# Nanobody designs against a bacterial CpXC domain-containing protein

The starting design is a 126-residue nanobody that lays its CDR3 along a strand of a bacterial CpXC domain-containing protein. Every structure and binding outcome here comes from prediction, and nothing has been measured.

Target sequence: MTTPIEQITVECSGCGHRYEDYHRRSMNLALDDFDDDYLEQMSTTTCPECGVKRSIGSLVVREIDNTWVFEV

Starting design: EVQLVESGGGVVQPGGSLRLSCAASGFTDNNLMMYWYRQAAGIERELIASISYRGNPRYVDSVKGRFTISRDNSENTMYLQMNSLRAEDTGLYYCARPREYGFTILNRNPDDFYYWGQGTLVTVSS

The two are predicted to dock like this:
Amino acid sequence: MTTPIEQITVECSGCGHRYEDYHRRSMNLALDDFDDDYLEQMSTTTCPECGVKRSIGSLVVREIDNTWVFEV
Amino acid sequence: EVQLVESGGGVVQPGGSLRLSCAASGFTDNNLMMYWYRQAAGIERELIASISYRGNPRYVDSVKGRFTISRDNSENTMYLQMNSLRAEDTGLYYCARPREYGFTILNRNPDDFYYWGQGTLVTVSS
């Protein structure tokens, strides 16, 4: 349920700078050992010219009380 | 309500000129990129020019030197001056801008990140 890392080409909507970044559409914490910093890194992007950080979004799956819980 | 309205398209001879306009209204965030795209029959929509809020233009090679993009921020209007028109410039010309301040992912569905006008038709025929 953890999807592969995808390379994305991003354009800042304010300054127009184009850059490459990485995104995981889904991350399963019941099966993979990702920390919170990695979750943030794989679900956000930051413009290197103007410093604007924005959420791309990822589906996060956790196990709570033997049940899989889905978070966005 | 937000709107982008293109105008200025028409029929012109090769070597001729046209000036396109795109009037933006209803937006609360006006300090963003604006774009001109074009679409010929049977071809995917292609970006041809962009301009930042500060007026910094960018062009694809096929129009560089012939087309000039500009904007008037006081009127929320973008322009495309097209000179030395060629038959391959024929197509539907779209104005676009980002839906909000943030980002666009260019290698995913760009239509999800922009507002689009309805387009204005440019025909270059001999």

Residues are numbered sequentially along each chain, without an antibody numbering scheme. Binder Gly102, Thr104 and Leu106 pair backbone to backbone with target Ser13, Glu11 and Thr9. Between them, binder Phe103 rests against target Val10, Thr45, Arg54, Ser55 and Ile56, and binder Ile105 against target Ile8. Binder Asn107 and Arg108 continue the interface toward target Glu6. From CDR1 and CDR2, Met33 meets the target loop at Ser13, while Tyr35 and Arg58 converge on target Glu11.

Each design is built on, and compared with, the best one so far, called the working design.

Design 1. Arg108 to Ser, in CDR3, is predicted to underperform the working design. The arginine forms a salt bridge with target Glu6 and a hydrogen bond with target His23, although it lies near the like charge of target Arg25. With serine, no reliable pose emerges. A short, neutral side chain probably gives up more in those two bonds than it gains by easing repulsion. Arg108 stays.

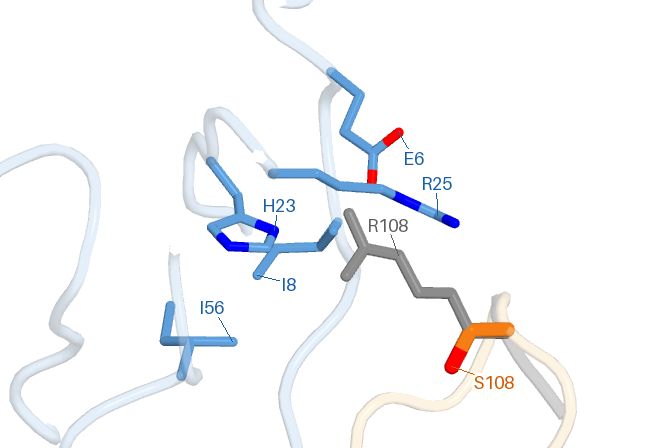
Arg108 to Ser, with the old side chain in gray, the new one in orange, and target Glu6, Ile8, His23, Arg25 and Ile56 in blue. Here and below, any dashes link polar atoms that lie close in one sampled model; some don't hold up in repeat predictions, and the text doesn't count them.

Design 2. For Leu106 to Tyr, in CDR3, the computed verdict is strongly detrimental. Leucine lies against target Thr9, Glu11 and Arg18 while its backbone pairs with Thr9. The tyrosine variant cannot be placed with confidence. Its broad, rigid ring may fit poorly among those side chains and disturb the backbone pairing beneath. The mutation is dropped.

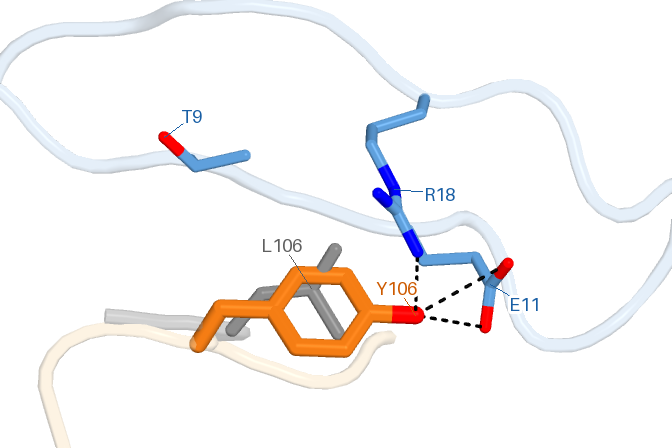
Leu106 to Tyr, beside target Thr9, Glu11 and Arg18.

Design 3. The model suggests that Gly102 to Tyr, in CDR3, leaves affinity lower than before. The glycine backbone hydrogen-bonds to target Ser13, and the variant has no dependable pose. Glycine allows close approach and backbone angles that other residues find costly, and either property could matter where the loop meets the target. Gly102 is retained.

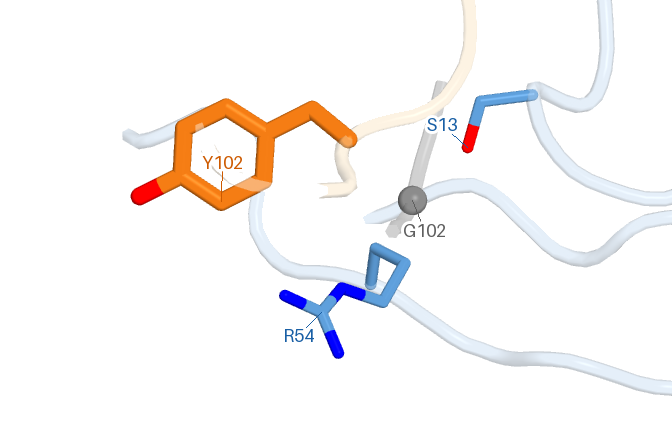
Gly102 to Tyr, overlaid on the working design's pose, with target Ser13 and Arg54.

Design 4. Leu106 to Arg is predicted to fall far short of the working design. Leucine offers an uncharged surface to target Thr9, Glu11 and Arg18; with arginine, the binder's placement becomes uncertain. Glu11 might look like a partner for the new charge, but it already pairs with binder Arg58, close to target Arg18. A third positive group there is plausibly unwelcome. The working design is unchanged.

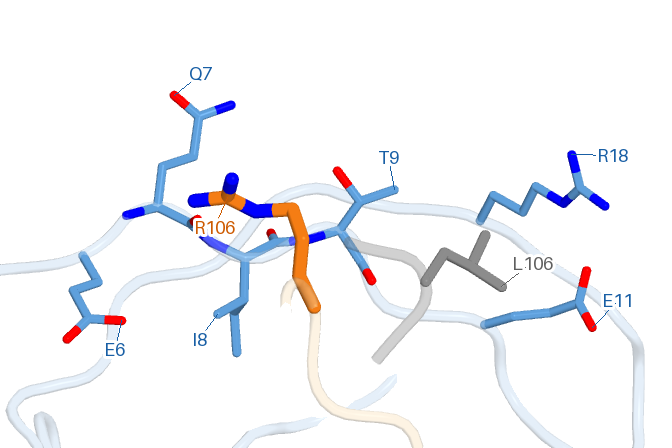
Leu106 to Arg, overlaid on the working design's pose, with target Glu6 through Thr9, Glu11 and Arg18.

Design 5. The Arg108 to Asp mutation is computed to be detrimental. It takes away the side chain that bonds to target Glu6 and His23, and no convincing pose remains. Aspartate could in principle attract target Arg25, but it is short and carries the same charge as Glu6, which appears to be the more useful partner. The mutation is not kept.

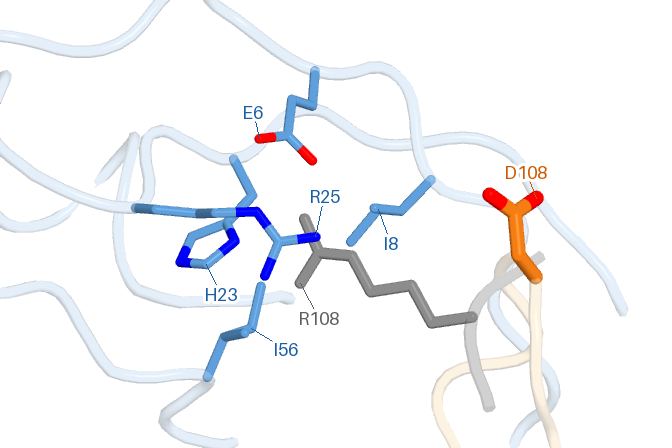
Arg108 to Asp, superimposed on the working design's pose, with target Glu6, Ile8, His23, Arg25 and Ile56.

Design 6. With Asn107 to Tyr, in CDR3, modelled affinity is lower than before. Asparagine hydrogen-bonds to the backbone of target Gln7 and Thr9 and sits against Ile8 and Thr9. The variant's position on the target is unresolved. A compact amide can both donate and accept hydrogen bonds along a strand edge, in a geometry that a long phenol is unlikely to reproduce. Asn107 stays.

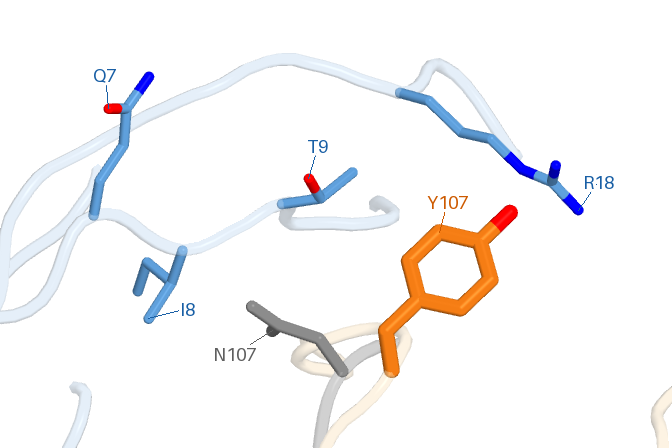
Asn107 to Tyr, with target Gln7, Ile8, Thr9 and Arg18.

Design 7. Leu106 to Met is predicted to outperform the working design. Methionine preserves the backbone pairing with target Thr9 and the packing against Thr9 and Glu11, but no longer leans on target Arg18. Its neutral, unbranched, flexible chain may settle more easily over the strand, though no added contact confirms this. Met106 is carried forward.

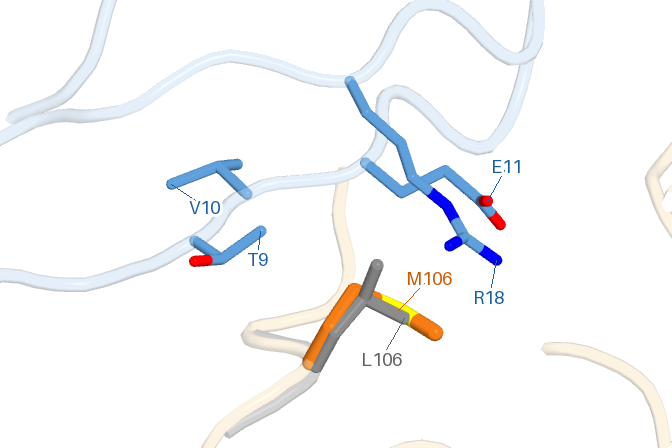
Leu106 to Met, beside target Thr9, Val10, Glu11 and Arg18.

Design 8. For Arg108 to Asn, the predicted effect is severely detrimental. Arginine reaches both target Glu6 and His23, whereas the asparagine variant yields no trustworthy pose. Asparagine can form hydrogen bonds but lacks the length and the positive charge, so polarity alone seems insufficient here. The working design keeps its arginine.

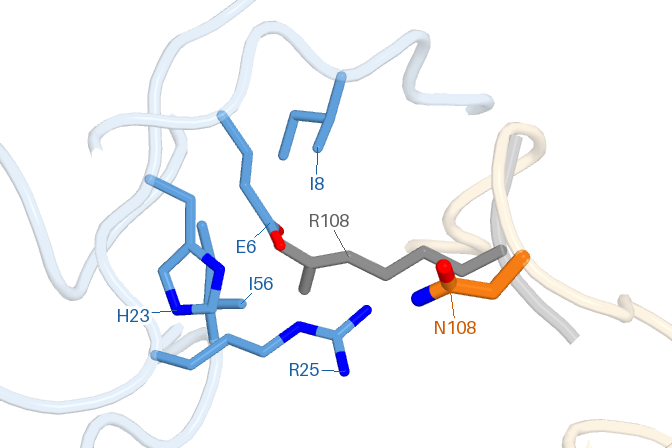
Arg108 to Asn, with target Glu6, Ile8, His23, Arg25 and Ile56.

Design 9. The model suggests that Thr104 to Ile, in CDR3, leaves affinity higher than before. Both residues pair through their backbone with target Glu11, so the contacts do not explain the gain. Isoleucine keeps the beta branching that suits an extended strand and adds nonpolar surface, which might help the loop hold its shape. Ile104 joins Met106 in the working design.

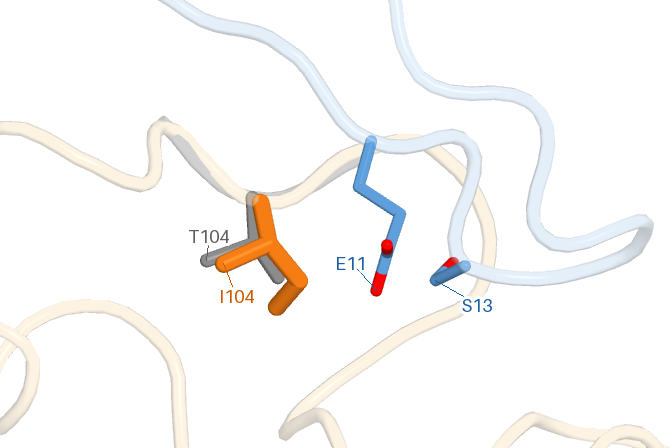
Thr104 to Ile, beside target Glu11 and Ser13.

Design 10. Phe113 to Tyr, late in CDR3, ranks above the working design in the predictions. Neither residue makes a consistent contact with the target, leaving no direct explanation at the interface. The added hydroxyl may act within the nanobody, perhaps on how the base of the loop sits. Tyr113 is carried forward with Ile104 and Met106.

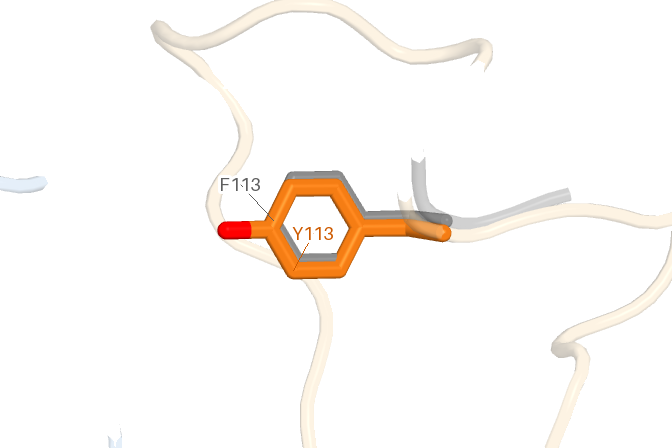
Phe113 to Tyr, with no target residue near enough to be drawn.

Design 11. For Tyr35 to Phe, in CDR1, the computed verdict is strongly detrimental. Tyrosine both touches target Glu11 and hydrogen-bonds to it, and the variant cannot be positioned reliably. Because phenylalanine keeps the ring and removes only the hydroxyl, the bond to Glu11 is the likeliest thing being missed. Tyr35 is retained.

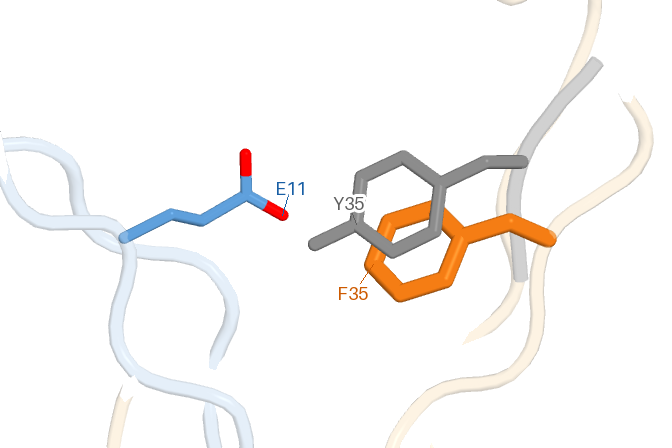
Tyr35 to Phe, beside target Glu11.

Design 12. Asn107 to Arg is expected to leave affinity much lower than before. Asparagine fits closely against the backbone of target Gln7 and Thr9, while arginine gives no clear binding arrangement. Its side chain is much longer and donates hydrogen bonds without accepting them, so it probably cannot take over the amide's role. The mutation is set aside.

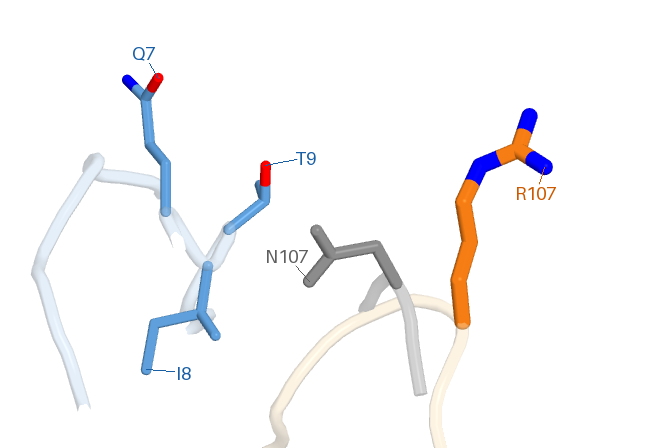
Asn107 to Arg, with target Gln7, Ile8 and Thr9.

Design 13. Asn31 to Leu, in CDR1, is predicted to underperform the working design. Both residues only graze target Gly14, and that contact does not account for the loss. Asparagine may better suit the shape of CDR1 or its exposure to water. Asn31 stays.

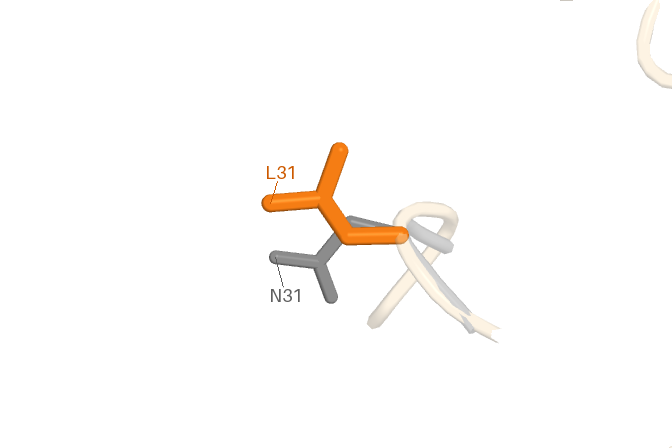
Asn31 to Leu, with no target residue near enough to be drawn.

Design 14. The Ile105 to Arg mutation, in CDR3, is computed to be highly detrimental. Isoleucine makes a nonpolar contact with target Ile8, between two binder residues that pair with the target backbone. No credible pose is found with arginine. A long, charged side chain likely spoils that contact and may unsettle the pairing on either side. Ile105 is kept.

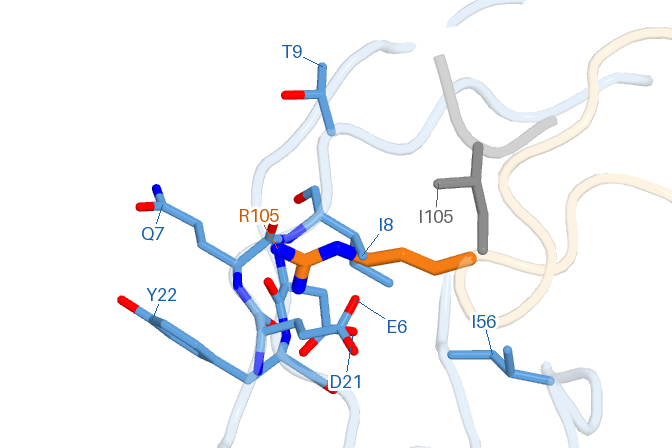
Ile105 to Arg, overlaid on the working design's pose, with target Glu6 through Thr9, Asp21, Tyr22 and Ile56.

Design 15. The model suggests that Asn107 to Asp lowers affinity. Aspartate still sits against target Ile8 and Thr9 and still bonds to the Thr9 backbone, but the hydrogen bond to the backbone of target Gln7 disappears. The two side chains have nearly the same shape, which points to the missing amide donor as the cause, although the new negative charge could also contribute. Asn107 remains.

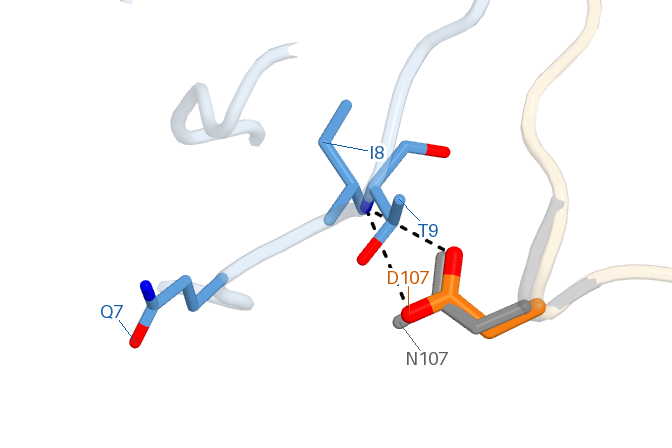
Asn107 to Asp, beside target Gln7, Ile8 and Thr9.

Design 16. Arg108 to Gly is predicted to rank far below the working design. In this background the arginine rests against target Arg25 as well as bonding to Glu6 and His23. Glycine has no side chain for any of these contacts, and the variant's pose is uncertain. Extra backbone flexibility may add to the cost. The mutation is dropped.

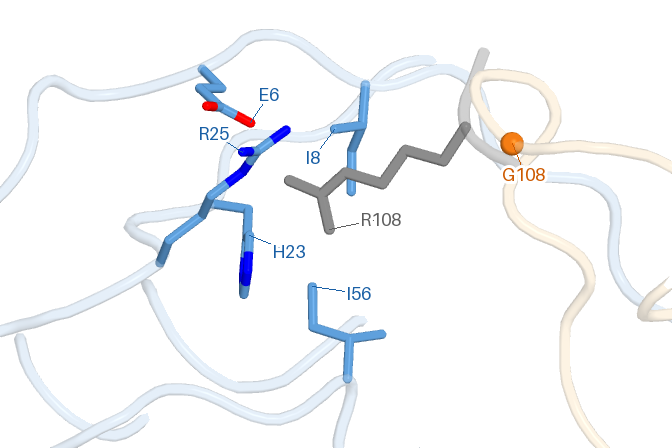
Arg108 to Gly, with target Glu6, Ile8, His23, Arg25 and Ile56.

The best of the series is design 10, which combines Thr104 to Ile, Leu106 to Met and Phe113 to Tyr. It ranks far above the starting design in the predictions, and its interface is modelled with moderate confidence.

Final sequence: EVQLVESGGGVVQPGGSLRLSCAASGFTDNNLMMYWYRQAAGIERELIASISYRGNPRYVDSVKGRFTISRDNSENTMYLQMNSLRAEDTGLYYCARPREYGFIIMNRNPDDYYYWGQGTLVTVSS

The strand pairing is the same as at the start, with small shifts around it. The backbone of binder Glu100 now bonds to target Ser13, binder Tyr101 also reaches target Arg54, and binder Leu32 is no longer among the contacts. These shifts cannot be assigned to any one mutation.

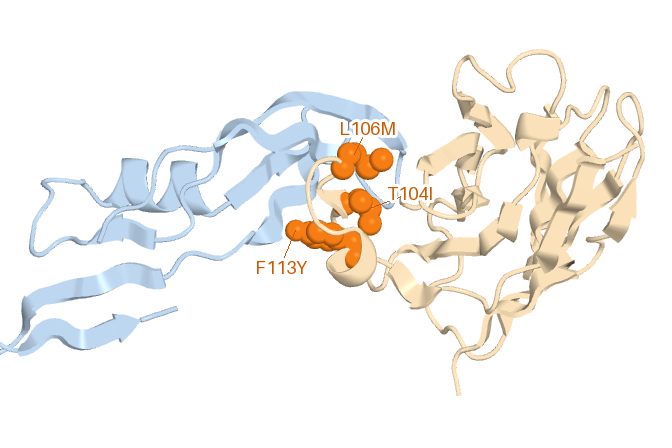
The whole final complex, with the target in pale blue, the binder in pale orange, and the side chains that differ from the start as orange spheres.

For this target, the predictions favor an extended CDR3 whose backbone at positions 102, 104 and 106 pairs with target Ser13, Glu11 and Thr9. Three polar binder side chains appear to secure it: the Tyr35 hydroxyl at target Glu11, the Asn107 amide at the backbone of target Gln7 and Thr9, and the long, positive Arg108 at target Glu6 and His23. Along the strand, the preferred residues are glycine at 102, isoleucine at 104 and 105, and a flexible, neutral methionine at 106. Tyrosine at 113 and asparagine at 31 are also favored, for reasons the contacts do not show. Binder Met33, Arg58 and Phe103 are prominent in the modelled interface, but their tolerance of mutation is untested.

The predictions argue against tyrosine at 102, 106 or 107, arginine at 105 through 107, aspartate at 107, removing the hydroxyl at 35, and replacing Arg108 with a short neutral or acidic residue. They favor conservative mutations that leave the backbone pairing and its polar anchors intact.